A minibinder against a DGC domain protein from Syntrophoarchaeum

The target, a DGC domain protein or possibly one domain of it: MRALSETVIRYRVADIPMTTDKLVIEGVRGGRRKPICLFPCSGFNIPGEAARRASAIISEEIFPDISETLGIVELTRAFIDGNTPSFRKKLGKQKVITVDGCSYQCAREFITRFLRIEPEREIVIGLGGNREEEASKLTRTRKEDIDRAVLLIKECIEEIYPKSG

The starting binder, 88 residues long: MRFDFDDWERDFDEFFRERDFDPSDRSAIRALKRFIRALSDSDGRDFLEIEYELAEEAEENPRDDEEREKASRAFHRFLFNYFRKNDQ

A model of the two together, with the target as the first chain:
């Protein structure tokens, strides 16, 4: 495996930062750092990609002081490293929001049935709208898919922590 | 127990064979295996690169979102079953 490089960050940089570099730092130091954990699925369909990218935007740019993103990718790494008990202990001290791409809610299943944590909220992104576009005609995630997901997550967090200003 | 990619790969291959994934899904299935191998081999800082490798594979062999959803569901189901079976 090749070490992570600045070119990977640049590839994503246009308008959407990646969350992985911050995650590694905080996860390694242990203990609970943020009250909210966004737990996105690892789907590579449009709403799954939107779930991951929107979660990153929320935790890196919109609510970085109160939220972080730890999803199925990070759980898989914890499993590979033999660290699932520590991973569970960390998430168990947070308000977990599952962010699933589709109605099968795979992220929720990992949280509730594997990690045995009750999520604070469950979000299903979906494709949005039901007008002219069908899943069988769509091949690429659009900015609008991501923006919609950001709004859904942002509104969810604002219900948990309403701003007084 | 230490994670063993060869053991994981055998279970992965059997799971997808049993479900008759279409040969046109072979590149997506290959990408999912490369994803797990990269996670297994990484130094813990390479999640960004791993996710970009998956995105690049999807771009080289684009599929409609219905097919991607089916493969994504199968992958998550496999991971869930594998974690539950091997977490003891």
């Amino acid at each position: 495996m090749r070490a992570l490089s600045e070119t990977v960050i640049r590839y994503r940089v246009a308008d959407i930062p990646m969350t992985t570099d911050k995650l590694v730092i905080e996860g390694v130091r242990g203990g609970r750092r943020k009250p909210i954990c966004l737990f996105p699925c690892s789907g590579f369909n449009i709403p799954g990609e939107a779930a991951r990218r929107a979660s990153a935007i929320i935790s890196e740019e919109i609510f970085p002081d109160i939220s972080e993103t730890l999803g199925i990718v990070e759980l898989t790494r914890a499993f590979i490293d033999g660290n699932t008990p520590s991973f569970r202990k960390k998430l168990g001290k947070q308000k977990v929001i599952t962010v699933d791409g589709c109605s099968y809610q795979c992220a929720r299943e990992f949280i509730t049935r594997f990690l045995r944590i009750e999520p604070e909220r469950e979000i299903v992104i979906g494709l949005g709208g039901n007008r002219e576009e069908e899943a069988s005609k769509l091949t690429r995630t659009r900015k609008e898919d991501i923006d919609r997901a950001v709004l859904l997550i942002k509104e969810c967090i604002e219900e948990i922590y309403p701003k007084s200003g | 127990m230490r994670f063993d990619f060869d053991d994981w790969e055998r279970d992965f291959d059997e799971f997808f064979r049993e479900r008759d994934f279409d040969p046109s899904d072979r590149s997506a299935i290959r990408a999912l295996k490369r994803f797990i191998r990269a996670l297994s081999d990484s130094d813990g800082r390479d999640f960004l690169e791993i996710e970009y490798e998956l995105a690049e594979e999807a771009e080289e062999n684009p599929r409609d979102d219905e097919e991607r959803e089916k493969a994504s569901r199968a992958f998550h189901r496999f991971l869930f079953n594998y974690f539950r079976k091997n977490d003891q």

The site included a hydrophobic patch on the target's helices (L75, F79, F110, F114), edged by E109 and R113. Binder helix 4 ran from this patch to the target loop bearing F44 and N45, while helices 2 and 3 met the target's V73, T76 and R77. Nothing was tested at the bench, so all structures and changes in binding are computed predictions.

Trial 1, S40I/G44D/S72Q, gave a poorer predicted binder and was dropped. Binder Q72 kept the serine's hydrogen bond to the backbone of target F44 and also reached target G43. Binder I40 only grazed the target, and D44 made no lasting contact. These contacts did not explain the decline.

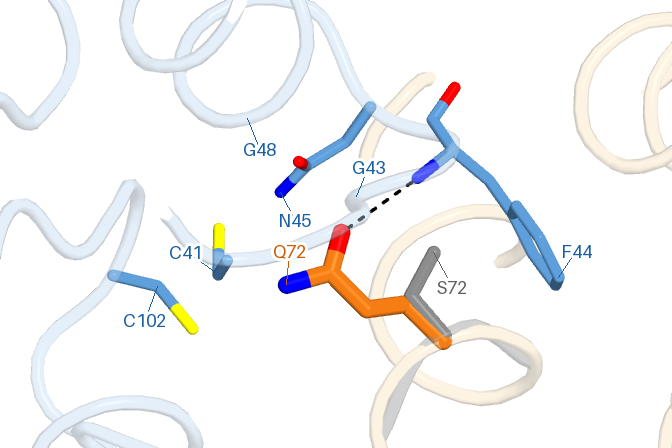
S72Q near target G43, F44 and N45, with the old side chain gray, the new one orange and target residues blue. The close-ups each come from a single predicted structure, whose polar contacts are dashed; the text counts only contacts that most of the models share.

In trial 2, Y52S/E59Y left predicted affinity about the same, and neither substitution was kept. Binder Y52 had rested against target V8 and R12 and hydrogen-bonded to the R12 backbone, all of which serine gave up. Binder position 59 traded a salt bridge with target R140 for contact with target F44. Either the lost contacts mattered little or the gains offset them.

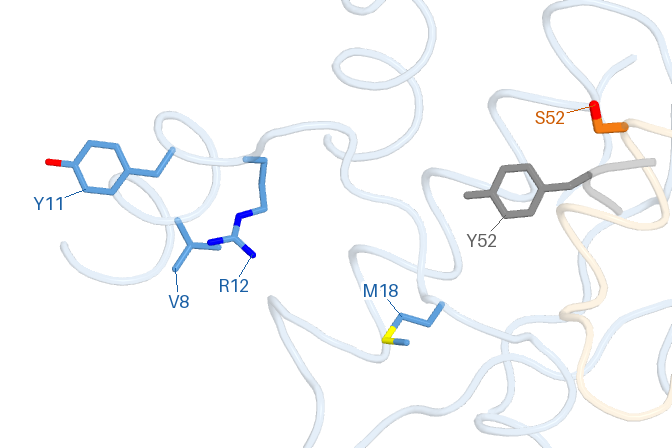
Y52S with target V8, Y11, R12 and M18.

D41Y/G44P/Y82F, in trial 3, was predicted to diminish binding and was set aside. Binder Y41 and P44 found no stable partner, F82 only brushed target F79 where the tyrosine had lain against it, and the binder shifted. Proline may have restricted a loop that suited glycine, though its effect was not isolated.

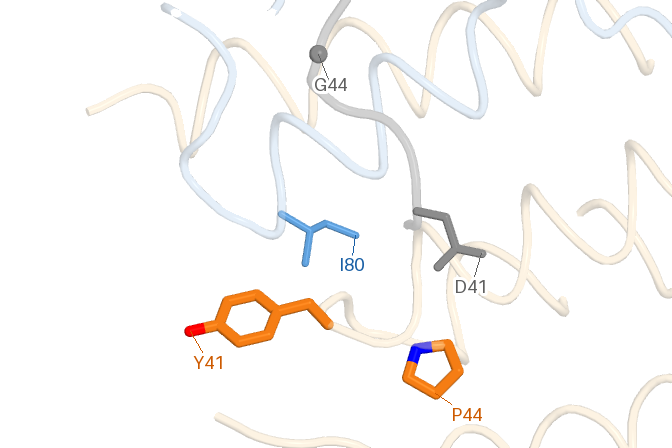
G44P and D41Y with target I80, the old binder overlaid on the new pose.

With F47Y/Y82D in trial 4, predicted affinity decreased sharply, and the pair was discarded. Binder F47 had contacted target V73 and E74, and binder Y82 had covered target F79. The variant could not be placed on the target with confidence, so its contacts were unknown. A carboxylate would plausibly be a poor neighbor for the F79 ring.

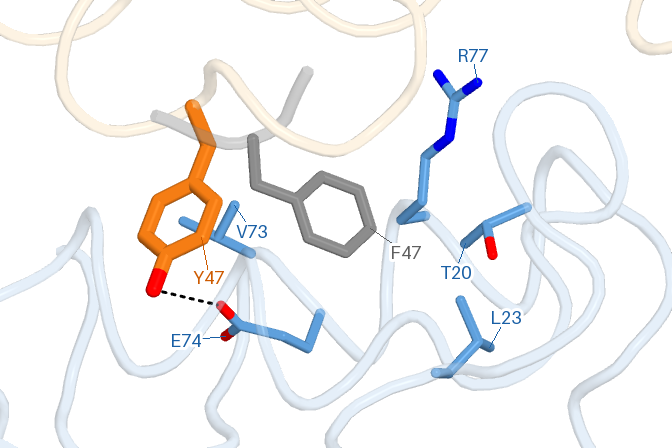
F47Y with target T20, L23, V73, E74 and R77.

Trial 5, R73I/L79F/F80W, was expected to be a much weaker binder and was not retained. Binder I73 still touched target Y104 but lost C102. Binder F79 added target T76 to its contact with F110, while W80 stayed against target F110, R113 and F114 and lost E109. The pose moved, perhaps because two enlarged neighbors crowded helix 4 against the hydrophobic patch.

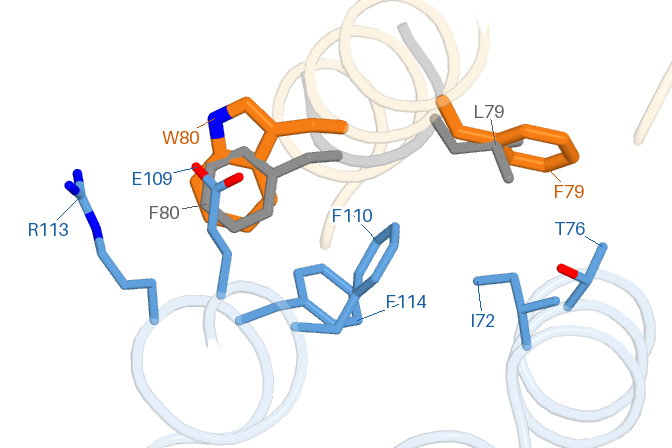
F80W and L79F with target T76, E109, F110, R113 and F114.

Predicted affinity fell with Y52D/R68F in trial 6, leaving the start as the running best. Binder F68 still lay against target F44 and N45, but its ring could not replace the arginine's hydrogen bond to the backbone of target T139. Binder D52 lost the tyrosine's contacts, and the shifted pose put binder E51 near the like charge of target E49. Since serine at 52 had lost the same contacts in a neutral trial, the added charge or the missing bond at 68 seemed a likelier cause.

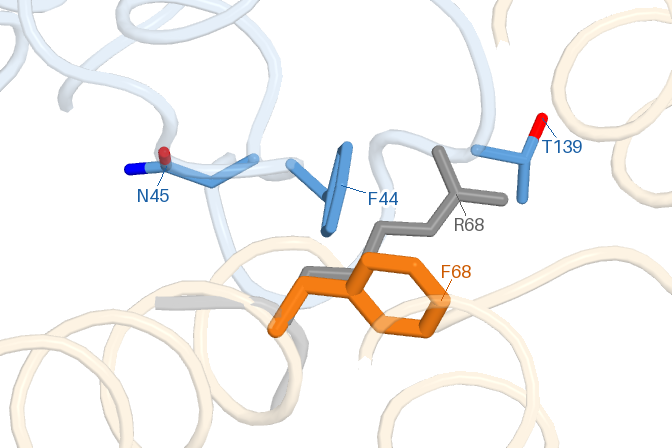
R68F with target F44, N45 and T139.

Trial 7, S42K/R45E/R84W, made little difference to predicted binding and was not carried forward. Binder K42 formed a salt bridge with target D81, and binder W84 met target F114 where the arginine had sat near the positive R113. However, the pose shifted and binder positions 39 and 42 both lost their backbone hydrogen bonds to target R77, which may have cancelled the gains. Binder E45 had no regular partner.

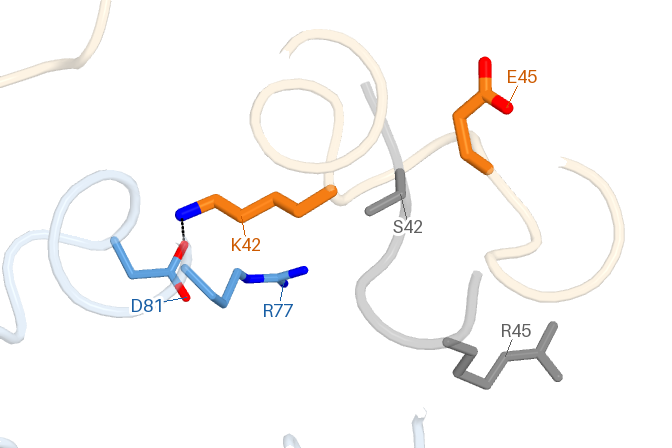
S42K and R45E with target R77 and D81, the old binder overlaid on the new pose.

A38N/R77M/F80M yielded a weaker predicted binder in trial 8 and was rejected. Replacing binder R77 removed both a salt bridge with target E109 and a like-charge approach to target R113, although binder R73 took up pairing with E109 in the altered pose. Binder M80 kept target E109, F110 and F114 but lost R113, and binder N38 stayed clear of the target. No single cause stood out.

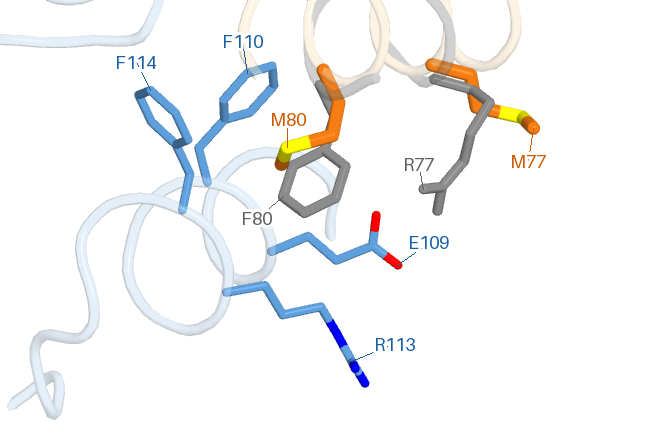
F80M and R77M with target E109, F110, R113 and F114.

In trial 9, F80L/F83M/R84L was predicted to boost binding and became the running best. Binder L80 touched only target E109 and F110, while M83 retained target L75, F79, F110 and F114 and lost T76. Binder L84 lay against target R113 and F114, replacing a likely repulsion with nonpolar contact. The binder resettled, bringing its I36 onto target I80. Smaller aliphatic side chains may have fitted the aromatic patch more easily, but the credit belonged to the three together.

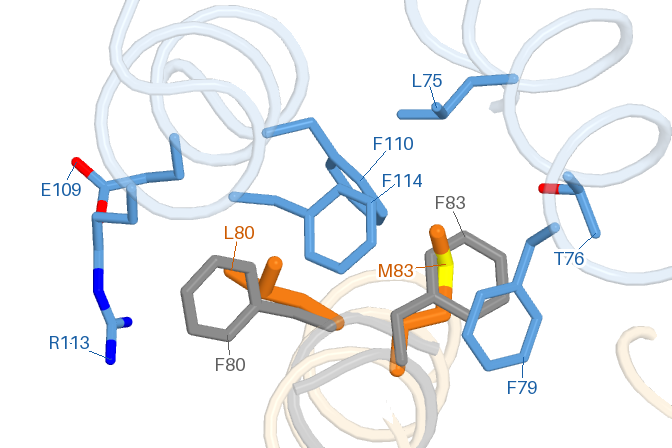
F83M and F80L with target L75, F79, E109, F110 and F114.

Trial 10 added D46K/E66K to that design, and predicted affinity decreased, so neither stayed. Binder K46 made no persistent contact, and K66 touched target S136 as well as A135. The pose shifted, separating binder I36 from target I80 and binder F75 from target F44. The two charge reversals may therefore have acted indirectly.

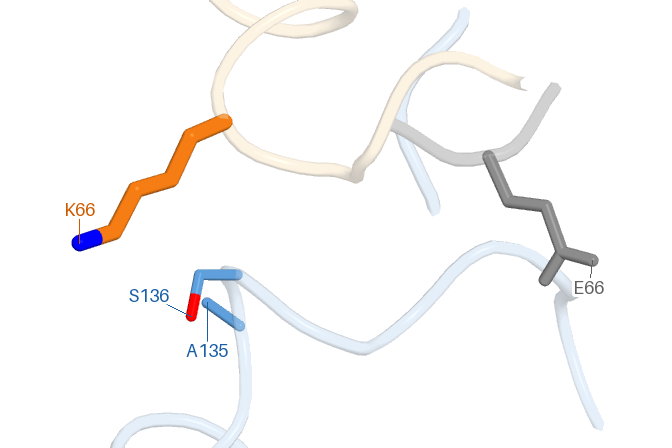
E66K with target A135 and S136, the old binder overlaid on the new pose.

R68K/E69M, in trial 11, was a poorer predicted binder and was dropped. Binder K68 preserved the hydrogen bond to the backbone of target T139 but lost the arginine's further contact with that residue. Binder M69 added target Y104 to N45 and C102. As in trial 10, binder I36 and F75 lost their hydrophobic partners, which may have outweighed the addition.

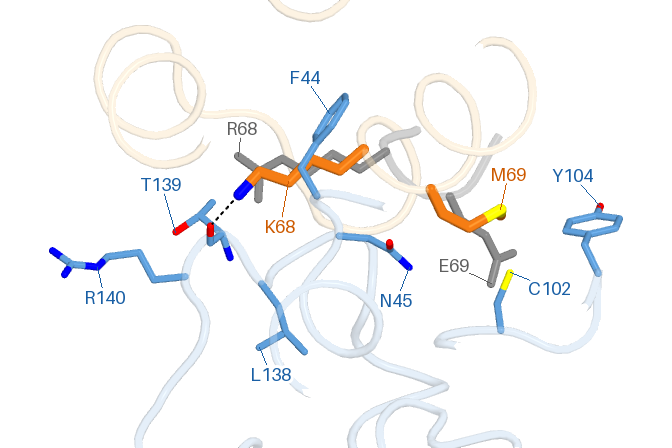
R68K and E69M with target F44, N45, C102, Y104 and T139.

Predicted affinity increased in trial 12 with P62A/R73H, which became the running best. Binder H73 stayed against target Y104 without the arginine's hydrogen bond, and binder E69 now reached that ring too. At the N terminus, binder R2 and F3 gained target D81 and F79, respectively. Binder A62 made no lasting contact, so any benefit from it probably came through the loop's conformation.

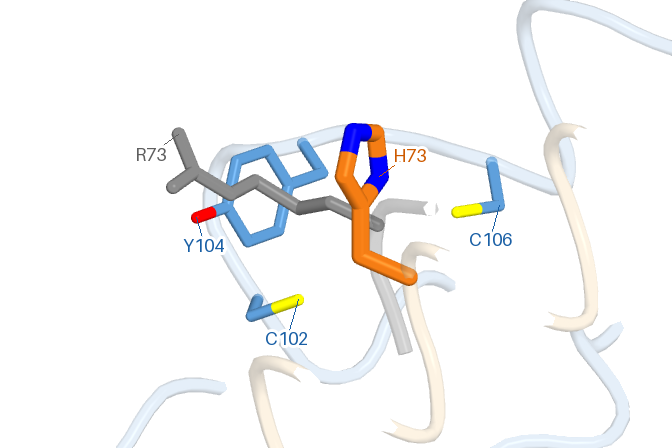
R73H with target C102, Y104 and C106.

Trial 13, F3L/F47Y/E53L, was expected to be a weaker binder and was not kept. Binder L3 still touched target I80 but lost the backbone hydrogen bond to it and the contact with target F79. Binder Y47 kept only target E74, losing V73 and R77, and binder E51 lost its hydrogen bond to target S42. Binder L53 did not engage the target. Both phenylalanines appeared to fit better than their replacements.

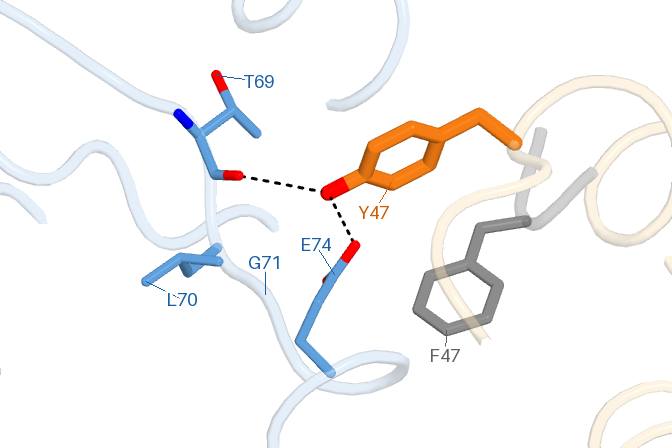
F47Y with target T69, L70, G71 and E74, the old binder overlaid on the new pose.

In trial 14, R2K/E59Y was predicted to diminish binding greatly and was discarded. Binder K2 lost the arginine's contact with target D81, and Y59 reached target F44 where the glutamate had only skimmed T139. The binder moved, its F3 leaving target F79 and I80 and its I36 leaving I80. E59Y had been part of a neutral pair in trial 2, so the damage may have come from the disturbed N terminus or from the tyrosine's new context.

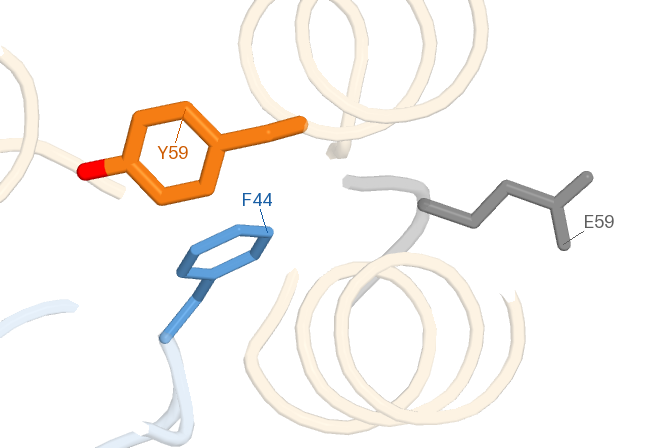
E59Y with target F44, the old binder overlaid on the new pose.

E51D/R63Q left predicted binding essentially unchanged in trial 15, and the running best stood. Although shorter, binder D51 kept the hydrogen bond to target S42, the salt bridge with target R52 and the contact with V73, suggesting that either acid could serve. Binder position 63 stayed at the fringe, near target T139.

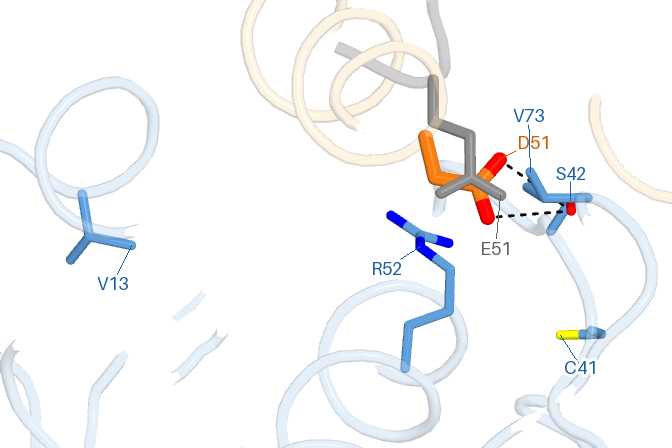
E51D with target C41, S42, R52 and V73.

Trial 16, M1G/I36L/L48R, produced a better predicted binder and became the running best. Binder L48 had had no stable partner, whereas R48 formed a salt bridge with target E74 and a hydrogen bond to the backbone of target T69. Binder L36 kept the contact with target I80, and G1 remained peripheral. The arginine's new polar bonds were the most plausible source of the gain, though it was not tested alone.

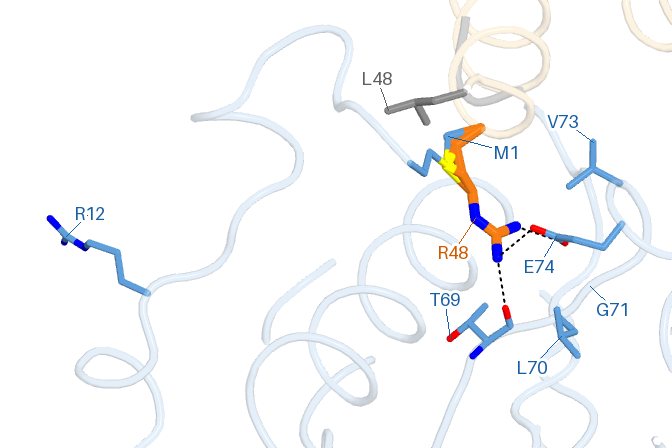
L48R with target T69, L70, G71, V73 and E74.

With F47H/E51Q/F75Q in trial 17, predicted affinity decreased, and the set was rejected. Binder Q51 hydrogen-bonded to target S42 but, being neutral, lost the salt bridge with target R52. Binder H47 still met target V73 and R77, and Q75 still met target F44, but both brought polar groups to hydrophobic partners. The lost charge or the added polarity could have been responsible.

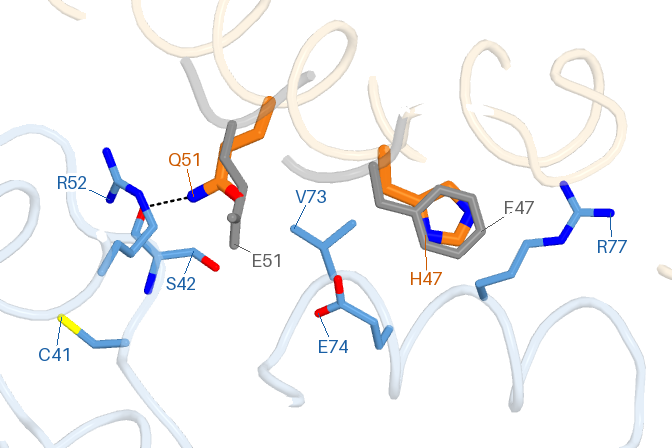
E51Q and F47H with target S42, R52, V73, E74 and R77.

The overall best came from trial 16 and carried M1G/I36L/L48R/P62A/R73H/F80L/F83M/R84L. It was expected to be a much stronger binder than the start, and its interface was modelled with confidence.

Its sequence: GRFDFDDWERDFDEFFRERDFDPSDRSAIRALKRFLRALSDSDGRDFREIEYELAEEAEENARDDEEREKASHAFHRFLLNYMLKNDQ

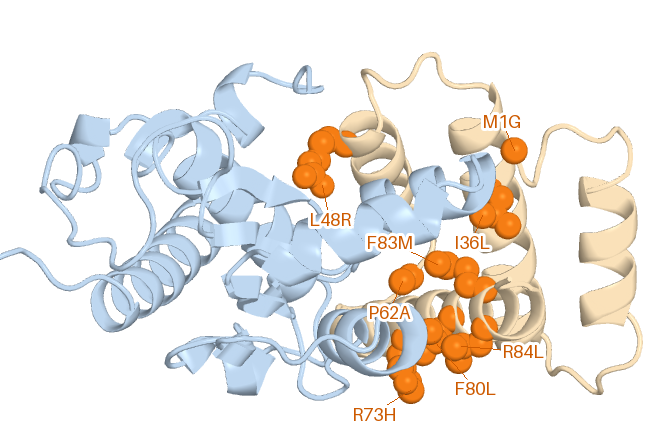
The final complex, with the target pale blue, the binder pale orange and the side chains that differ from the start as orange spheres.

The predictions favored medium-sized nonpolar side chains on the target patch around F110 and F114, with leucine at binder positions 79, 80 and 84 and methionine at 83. They favored aromatic rings at binder F3 and Y82 for target F79, at F47 for target V73, and at F75 for target F44, along with leucine at binder 36 for target I80 and histidine at 73 for target Y104. The preferred polar anchors were an acid at binder 51 for target R52 and S42, arginine at 48 for target E74, and arginine at 68 for the backbone of target T139. Because substitutions came in groups, each preference remained an inference. The predictions argued against enlarging binder 79 and 80 together, adding polar groups at 47 or 75, placing an acid at 82, neutralizing 51, replacing binder G44, and loosening the binder's hold on target F79 and I80.